Fitting a nanobody to the helices of CutA

Binding a surface of mixed chemistry means covering its hydrocarbon without stranding its polar groups away from water. This site on CutA, a divalent-cation tolerance protein from an unclassified Polynucleobacter, poses that problem across helices and adjoining loops, where leucines and a phenylalanine lie among glutamates, lysines and histidines. Every structure and outcome here is computed, and no affinity has been measured.

The target sequence: MSKICLLITTFPSAEEAQVFGKLVVGNHLAACIQIQAPCTSIYQWEGVLETTQEYPVHIKTASSNKEALKKFIREHHSYEVPEIVCIDVDDVDTTYAEWVVNQTNKENKK

The starting nanobody: QVQLQESGGGLVQAGGSLRLSCAASGSIFSNAITGWYRQAPGKQREFVAISDSQYALYAGSVKGRFTISRDNAKNTVYLQMNSLEPEDTAVYYCNVFQDNDSYWGQGTQVTVSA

Predicted complex (target, then binder):
């Protein structure tokens, strides 16, 4: 049904987000990674109320790559419990969706 | 299908160096993402390093001390570990991610004595 999905995760620094983005885009796991402005995260961790700065990232990929990308993030992220949130895209400009699919299509790799 | 086997672990004194090797039985693609992870007794497996042909990312605790590399002709991934500390004691696992699949080795023990 959905052609593309949006995956959201976070990193502790812009440098780490940039290297991660280059790995996933360069290996056709994703078409685009958009590193956001830093945010303040407030949460409970091991009984302590934490306040930290993080860099959210928005990752666009083909729906067929969703599980591979989630698996990659789970296995390779520097956090013990990384944020991995997927949103299936119900409505998207056709030309943009085609671009995302083409950027992540294994048949286009050389 | 890729099968991975780590070697090069052992006992070393703090401040020493080791080089871990990860030999693959199948082809590692030129665009594969390769990595190293470790698991200390009673702890979860943690990220150490990942790379492709252009970029590398390291856990903060090892940055500047460890270097990931690969030799495509030998179908082998390496982790050079310098300035080892007792906290680096763990079983080290090699990972190769290619063609949307993840392959793991059996692990090699590294023990760093004070």
């Amino acid at each position: 049904m959905s052609k593309i999905c949006l995956l959201i995760t976070t990193f502790p620094s812009a440098e780490e987000a940039q290297v991660f983005g280059k790995l996933v885009v360069g290996n056709h796991l994703a078409a685009c990674i958009q590193i956001q402005a830093p945010c303040t995260s407030i949460y409970q961790w091991e009984g302590v109320l934490e306040t930290t700065q993080e860099y959210p990232v928005h990752i666009k990929t083909a729906s067929s790559n969703k599980e591979a990308l989630k698996k990659f993030i789970r296995e390779h992220h520097s956090y013990e419990v990384p944020e991995i949130v997927c949103i299936d895209v119900d409505d998207v400009d056709t030309t943009y969706a085609e671009w995302v699919v083409n950027q992540t299509n294994k048949e286009n790799k050389k | 299908q890729v099968q991975l086997q780590e070697s090069g672990g052992g006992l070393v004194q703090a401040g020493g160096s080791l080089r871990l090797s990860c030999a693959a039985s199948g082809s590692i693609f030129s665009n594969a993402i390769t990595g190293w992870y470790r698991q200390a007794p009673g702890k979860q497996r943690e990220f150490v390093a990942i790379s492709d042909s252009q970029y590398a990312l390291y856990a903060g605790s090892v940055k500047g001390r460890f270097t990931i590399s690969r030799d495509n002709a030998k179908n082998t991934v390496y982790l050079q570990m310098n300035s080892l500390e007792p906290e680096d004691t763990a079983v080290y696992y090699c990972n190769v991610f290619q063609d949307n699949d993840s392959y793991w080795g059996q692990g090699t023990q590294v023990t760093v004595s004070a």

Residues are numbered sequentially along each chain, without an antibody numbering scheme. Each trial mutates the template, meaning the best design so far, and is compared with it.

1. With D99→A and N100→S in CDR3, the nanobody is predicted to bind about as well as before. Position 99 has no steady contact in either form, and the shorter serine only grazes the target's A68, which N100 rests against. CDR1 meanwhile picks up contacts with target residues N108, K109 and K110, perhaps offsetting that loss. Neither mutation is kept.

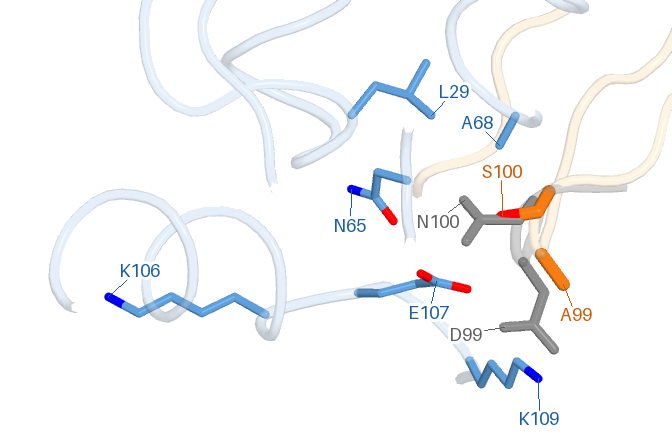
D99→A and N100→S near target N65, A68 and K109, with old side chains in gray, new ones in orange and target residues in blue. Throughout, dashed lines are the polar contacts of just the one model drawn; some don't hold up in repeat predictions, and the text doesn't count them.

2. Y55→R, in CDR2, is predicted to bind worse and is dropped. Both side chains lie against the target's K22, so the contact list alone does not explain the difference. A ring offers a flat face to the lysine's hydrocarbon stem, whereas arginine brings a like charge alongside it, a plausible penalty.

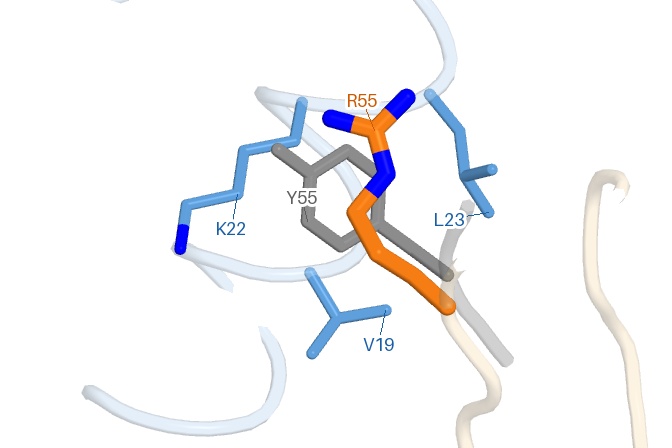
Y55→R with target V19, K22 and L23.

3. Predicted binding is essentially unchanged by A32→T in CDR1. Alanine only brushes the target's N27, and threonine's extra methyl and hydroxyl get no better hold on it. The template keeps its alanine.

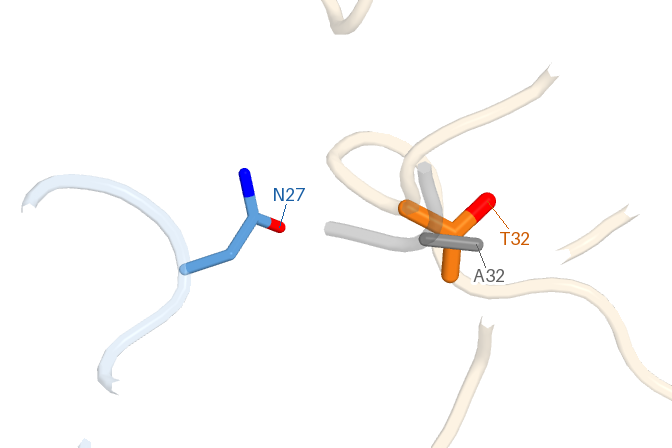
A32→T beside target N27.

4. Pairing Y55→L in CDR2 with F97→Y in CDR3 gives a design predicted to bind worse. Leucine still meets the target's K22, while tyrosine keeps phenylalanine's contacts with target L29 and F72 and adds N27. Elsewhere, binder Q44 loses its hydrogen bond to target E80, and binder N100 leaves A68. Either mutation could be responsible, and both are discarded.

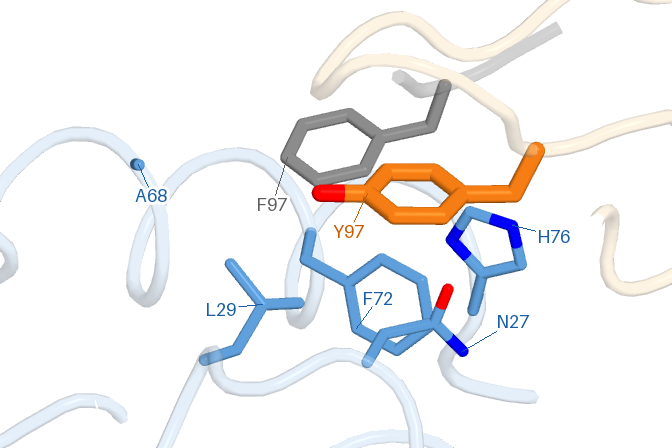
F97→Y among target N27, L29, A68, F72 and H76.

5. After I33→E in CDR1 and D99→E in CDR3, the nanobody is predicted to bind far worse, and no reliable bound arrangement emerges. In the template, I33 sits against the target's N27 and F72, while D99 has no lasting partner. Pressing a carboxylate against a phenyl ring would cost it water, making position 33 the likelier culprit, though the pair cannot prove it. The template stands.

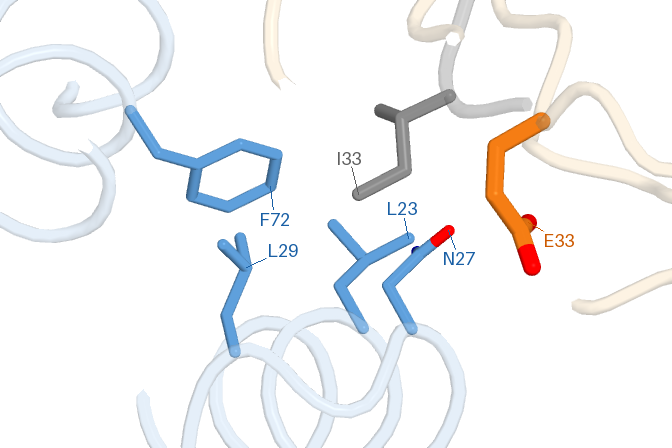
I33→E with target L23, N27, L29 and F72.

6. The CDR3 mutation N95→I is predicted to bind worse and is set aside. Asparagine both touches and hydrogen-bonds to the target's H76, but the isoleucine variant's placement is too uncertain to read contacts from. Isoleucine cannot make that bond, and its branched bulk may also crowd the histidine.

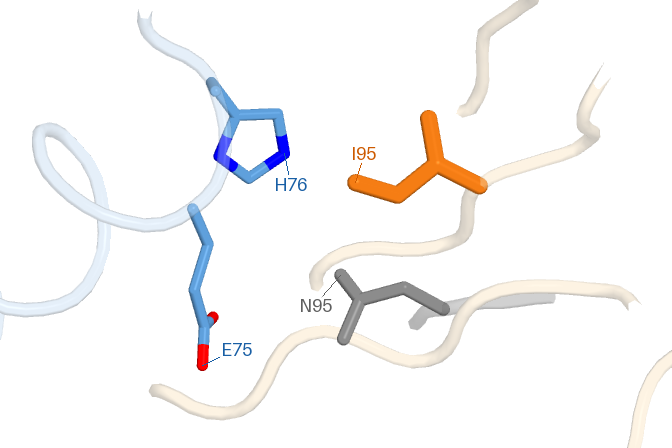
N95→I beside target E75 and H76.

7. Y55→F is predicted to bind about equally well, so the CDR2 tyrosine stays. Phenylalanine lies against the target's K22 just as tyrosine does. Together with trial 2, this suggests that the ring does the useful work and the hydroxyl adds little.

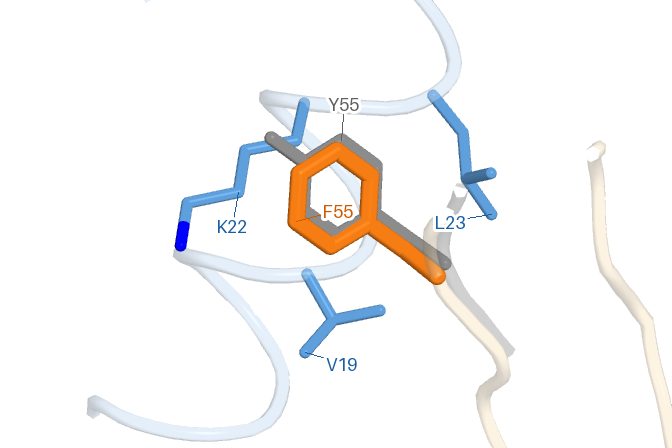
Y55→F alongside target V19, K22 and L23.

8. With D52→N in CDR2, the design is predicted to bind far better and becomes the template. Position 52 stays against the target's L23 but gives up its hydrogen bond to N27. Binder N31 now nestles against N27 and bonds to its backbone, and binder I50 reaches target F72. A neutral amide is probably cheaper to bury beside leucine than a carboxylate of nearly the same shape, which may let the neighboring residues settle in.

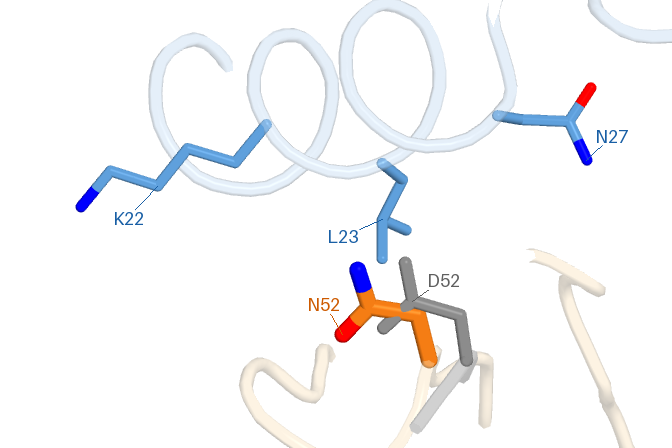
D52→N with target K22, L23 and N27.

9. F29→H in CDR1 and S102→P in CDR3 are together predicted to bind far worse, and neither is retained. Binder position 29 merely trades a glancing contact with target K109 for one with K110. Proline meets the target's K71 but cannot reproduce serine's hydrogen bond to E75, and it restricts the loop's backbone. Binder I50 also loses F72, and F97 loses a contact with N27 that it makes in this template. The proline looks more suspect, but it is not tested alone.

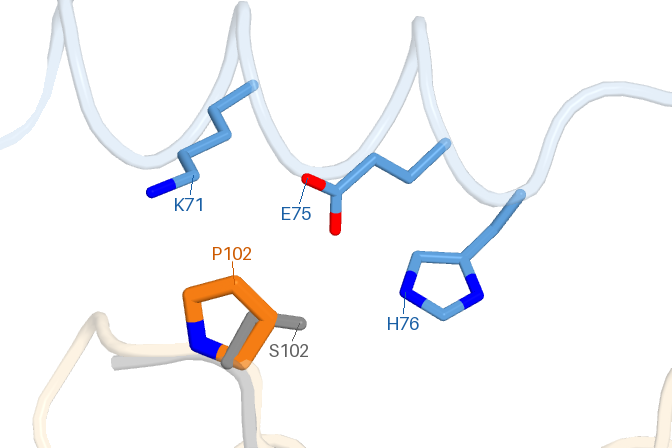
S102→P near target K71, E75 and H76.

10. On its own, S102→N is predicted to bind far worse, so serine remains. Asparagine preserves the hydrogen bond to the target's E75, yet three other interactions disappear: binder Q44 with E80, I50 with F72, and the K63 salt bridge with E15. Accommodating the longer side chain may shift the whole nanobody, so that keeping one bond costs others far away.

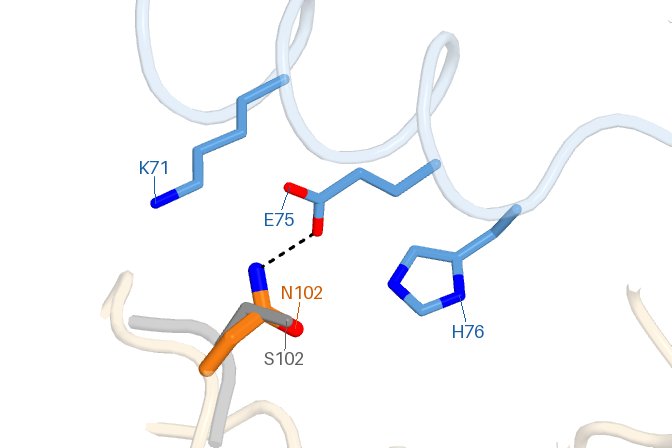
S102→N with target K71, E75 and H76.

11. Combining Y55→L in CDR2 with N100→I in CDR3 yields a nanobody predicted to bind far worse. Leucine touches the target's V19 as well as K22. Isoleucine stays on A68 but forfeits the hydrogen bond that N100 makes to target N65 in this template, and binder N31 and F97 both let go of N27. The added hydrocarbon apparently fails to repay these losses, though the blame cannot be divided. Both mutations are dropped.

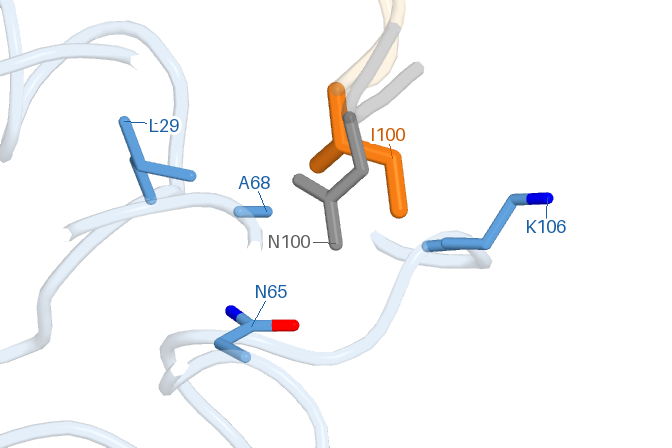
N100→I near target L29, N65, A68 and K106.

12. F97→I, in CDR3, is predicted to bind far worse and is not adopted. The template's phenylalanine spans the target's N27, L29 and F72, whereas the variant cannot be placed with any confidence. Hydrophobicity alone seems insufficient here, perhaps because isoleucine lacks a ring's reach and flat surface.

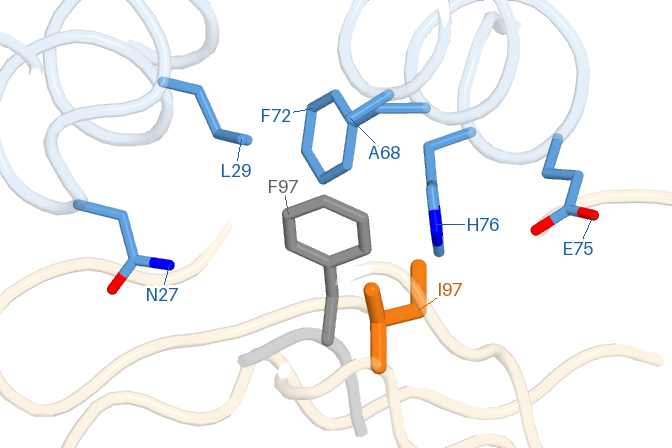
F97→I among target N27, L29, F72 and H76.

13. A design carrying F97→K and S102→L, both in CDR3, is predicted to bind far worse. Its bound position is too doubtful to assign new contacts. Lysine puts a charge where a ring covered the target's L29 and F72, and leucine removes the hydroxyl that bonded to E75. Either could be enough, and the template is unchanged.

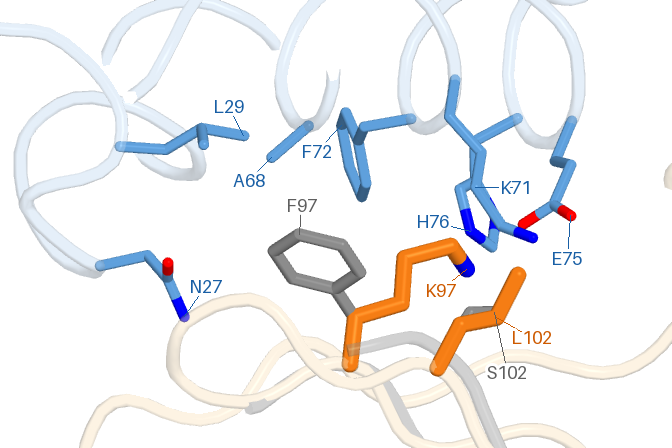
F97→K and S102→L, with the variant laid onto the earlier design's pose, near target L29, K71, F72 and E75.

14. The CDR2 pair Y55→G and L57→F is predicted to bind far worse and goes no further. Glycine has no side chain to lay against the target's K22. Phenylalanine at 57 covers V19, K22 and L23, where leucine covered E16 and V19. The N31 contacts with target N27 and the I50 contact with F72, gained in trial 8, vanish. A ring at 57 does not appear to compensate for removing the one at 55.

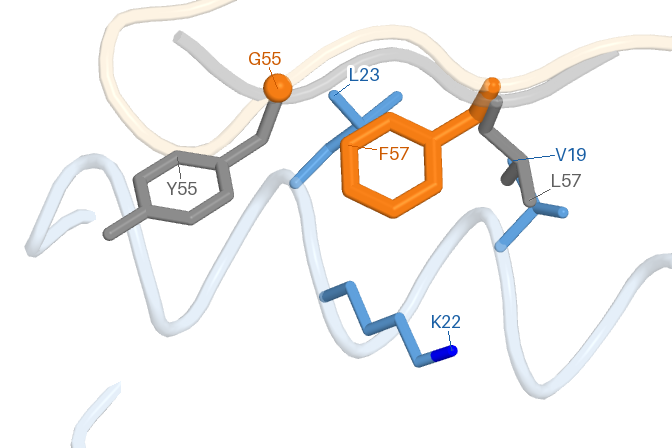
Y55→G and L57→F, with the old binder laid onto the new pose, beside target V19, K22 and L23.

15. F97→W and D101→E in CDR3 give a design predicted to bind better, and both enter the template. Tryptophan keeps the target's L29 and F72, gives up N27, and extends to A68, K71 and H76. Neither acid at 101 has a steady partner. The broader indole ring is the natural explanation, although the glutamate's contribution is not separated out.

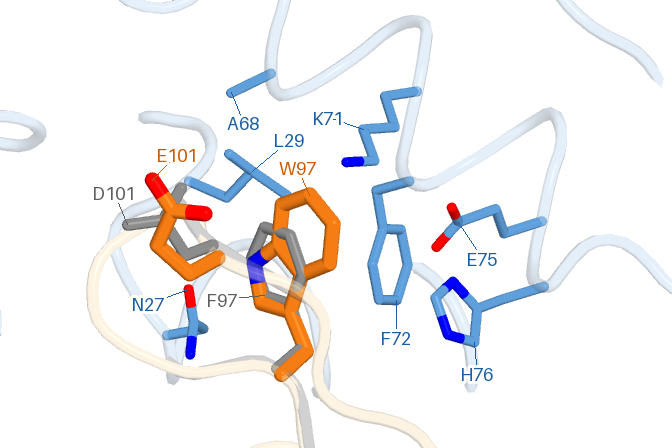
F97→W and D101→E with target L29, A68, K71, F72 and H76.

16. With S51→G in CDR2 and N95→A in CDR3, the nanobody is predicted to bind better, and both are carried forward. Position 51 skims the target's L23 before and after. Alanine gives up asparagine's hydrogen bond and only brushes target H76, which also parts from binder W97 but gains a bond from framework Y37. Binder E101 forms a salt bridge with target K71, and binder F29 settles against K110. Given trial 6, position 95 may need room more than a hydrogen bond, though the templates differ and the glycine may share the credit.

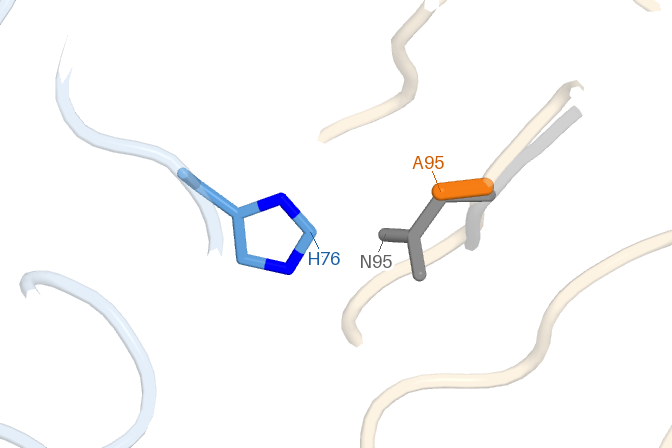
N95→A beside target H76.

The best design overall carries S51→G, D52→N, N95→A, F97→W and D101→E. It is predicted to bind far better than the starting nanobody, with a confidently modelled interface.

The final sequence: QVQLQESGGGLVQAGGSLRLSCAASGSIFSNAITGWYRQAPGKQREFVAIGNSQYALYAGSVKGRFTISRDNAKNTVYLQMNSLEPEDTAVYYCAVWQDNESYWGQGTQVTVSA

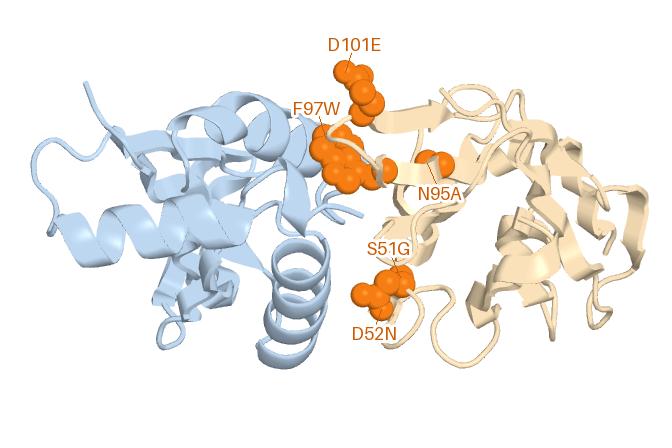
The final complex, with the target in pale blue, the binder in pale orange and side chains that differ from the start as orange spheres.

The predictions favor a binder that covers the target's L23, L29 and F72 with uncharged side chains. That means a broad aromatic at binder position 97, hydrophobic residues at 33 and 50, and a neutral amide at 52, the only mutation to improve predicted binding on its own. Tyrosine or phenylalanine at 55 suits the target's K22, with leucine at 57 against E16 and V19.

Around this core, the modelled interface relies on well-placed polar groups. Binder N31 bonds to target N27, Y37 to H76, N100 to N65 and K109, and a compact S102 to E75 and H76. Binder K63 and E101 form salt bridges with E15 and K71, while small residues at 51 and 95 are favored as a pair. The predictions argue against arginine at 55, isoleucine at 95 or 97 and a larger side chain at 102, and more tentatively against a charge at 33 or 97.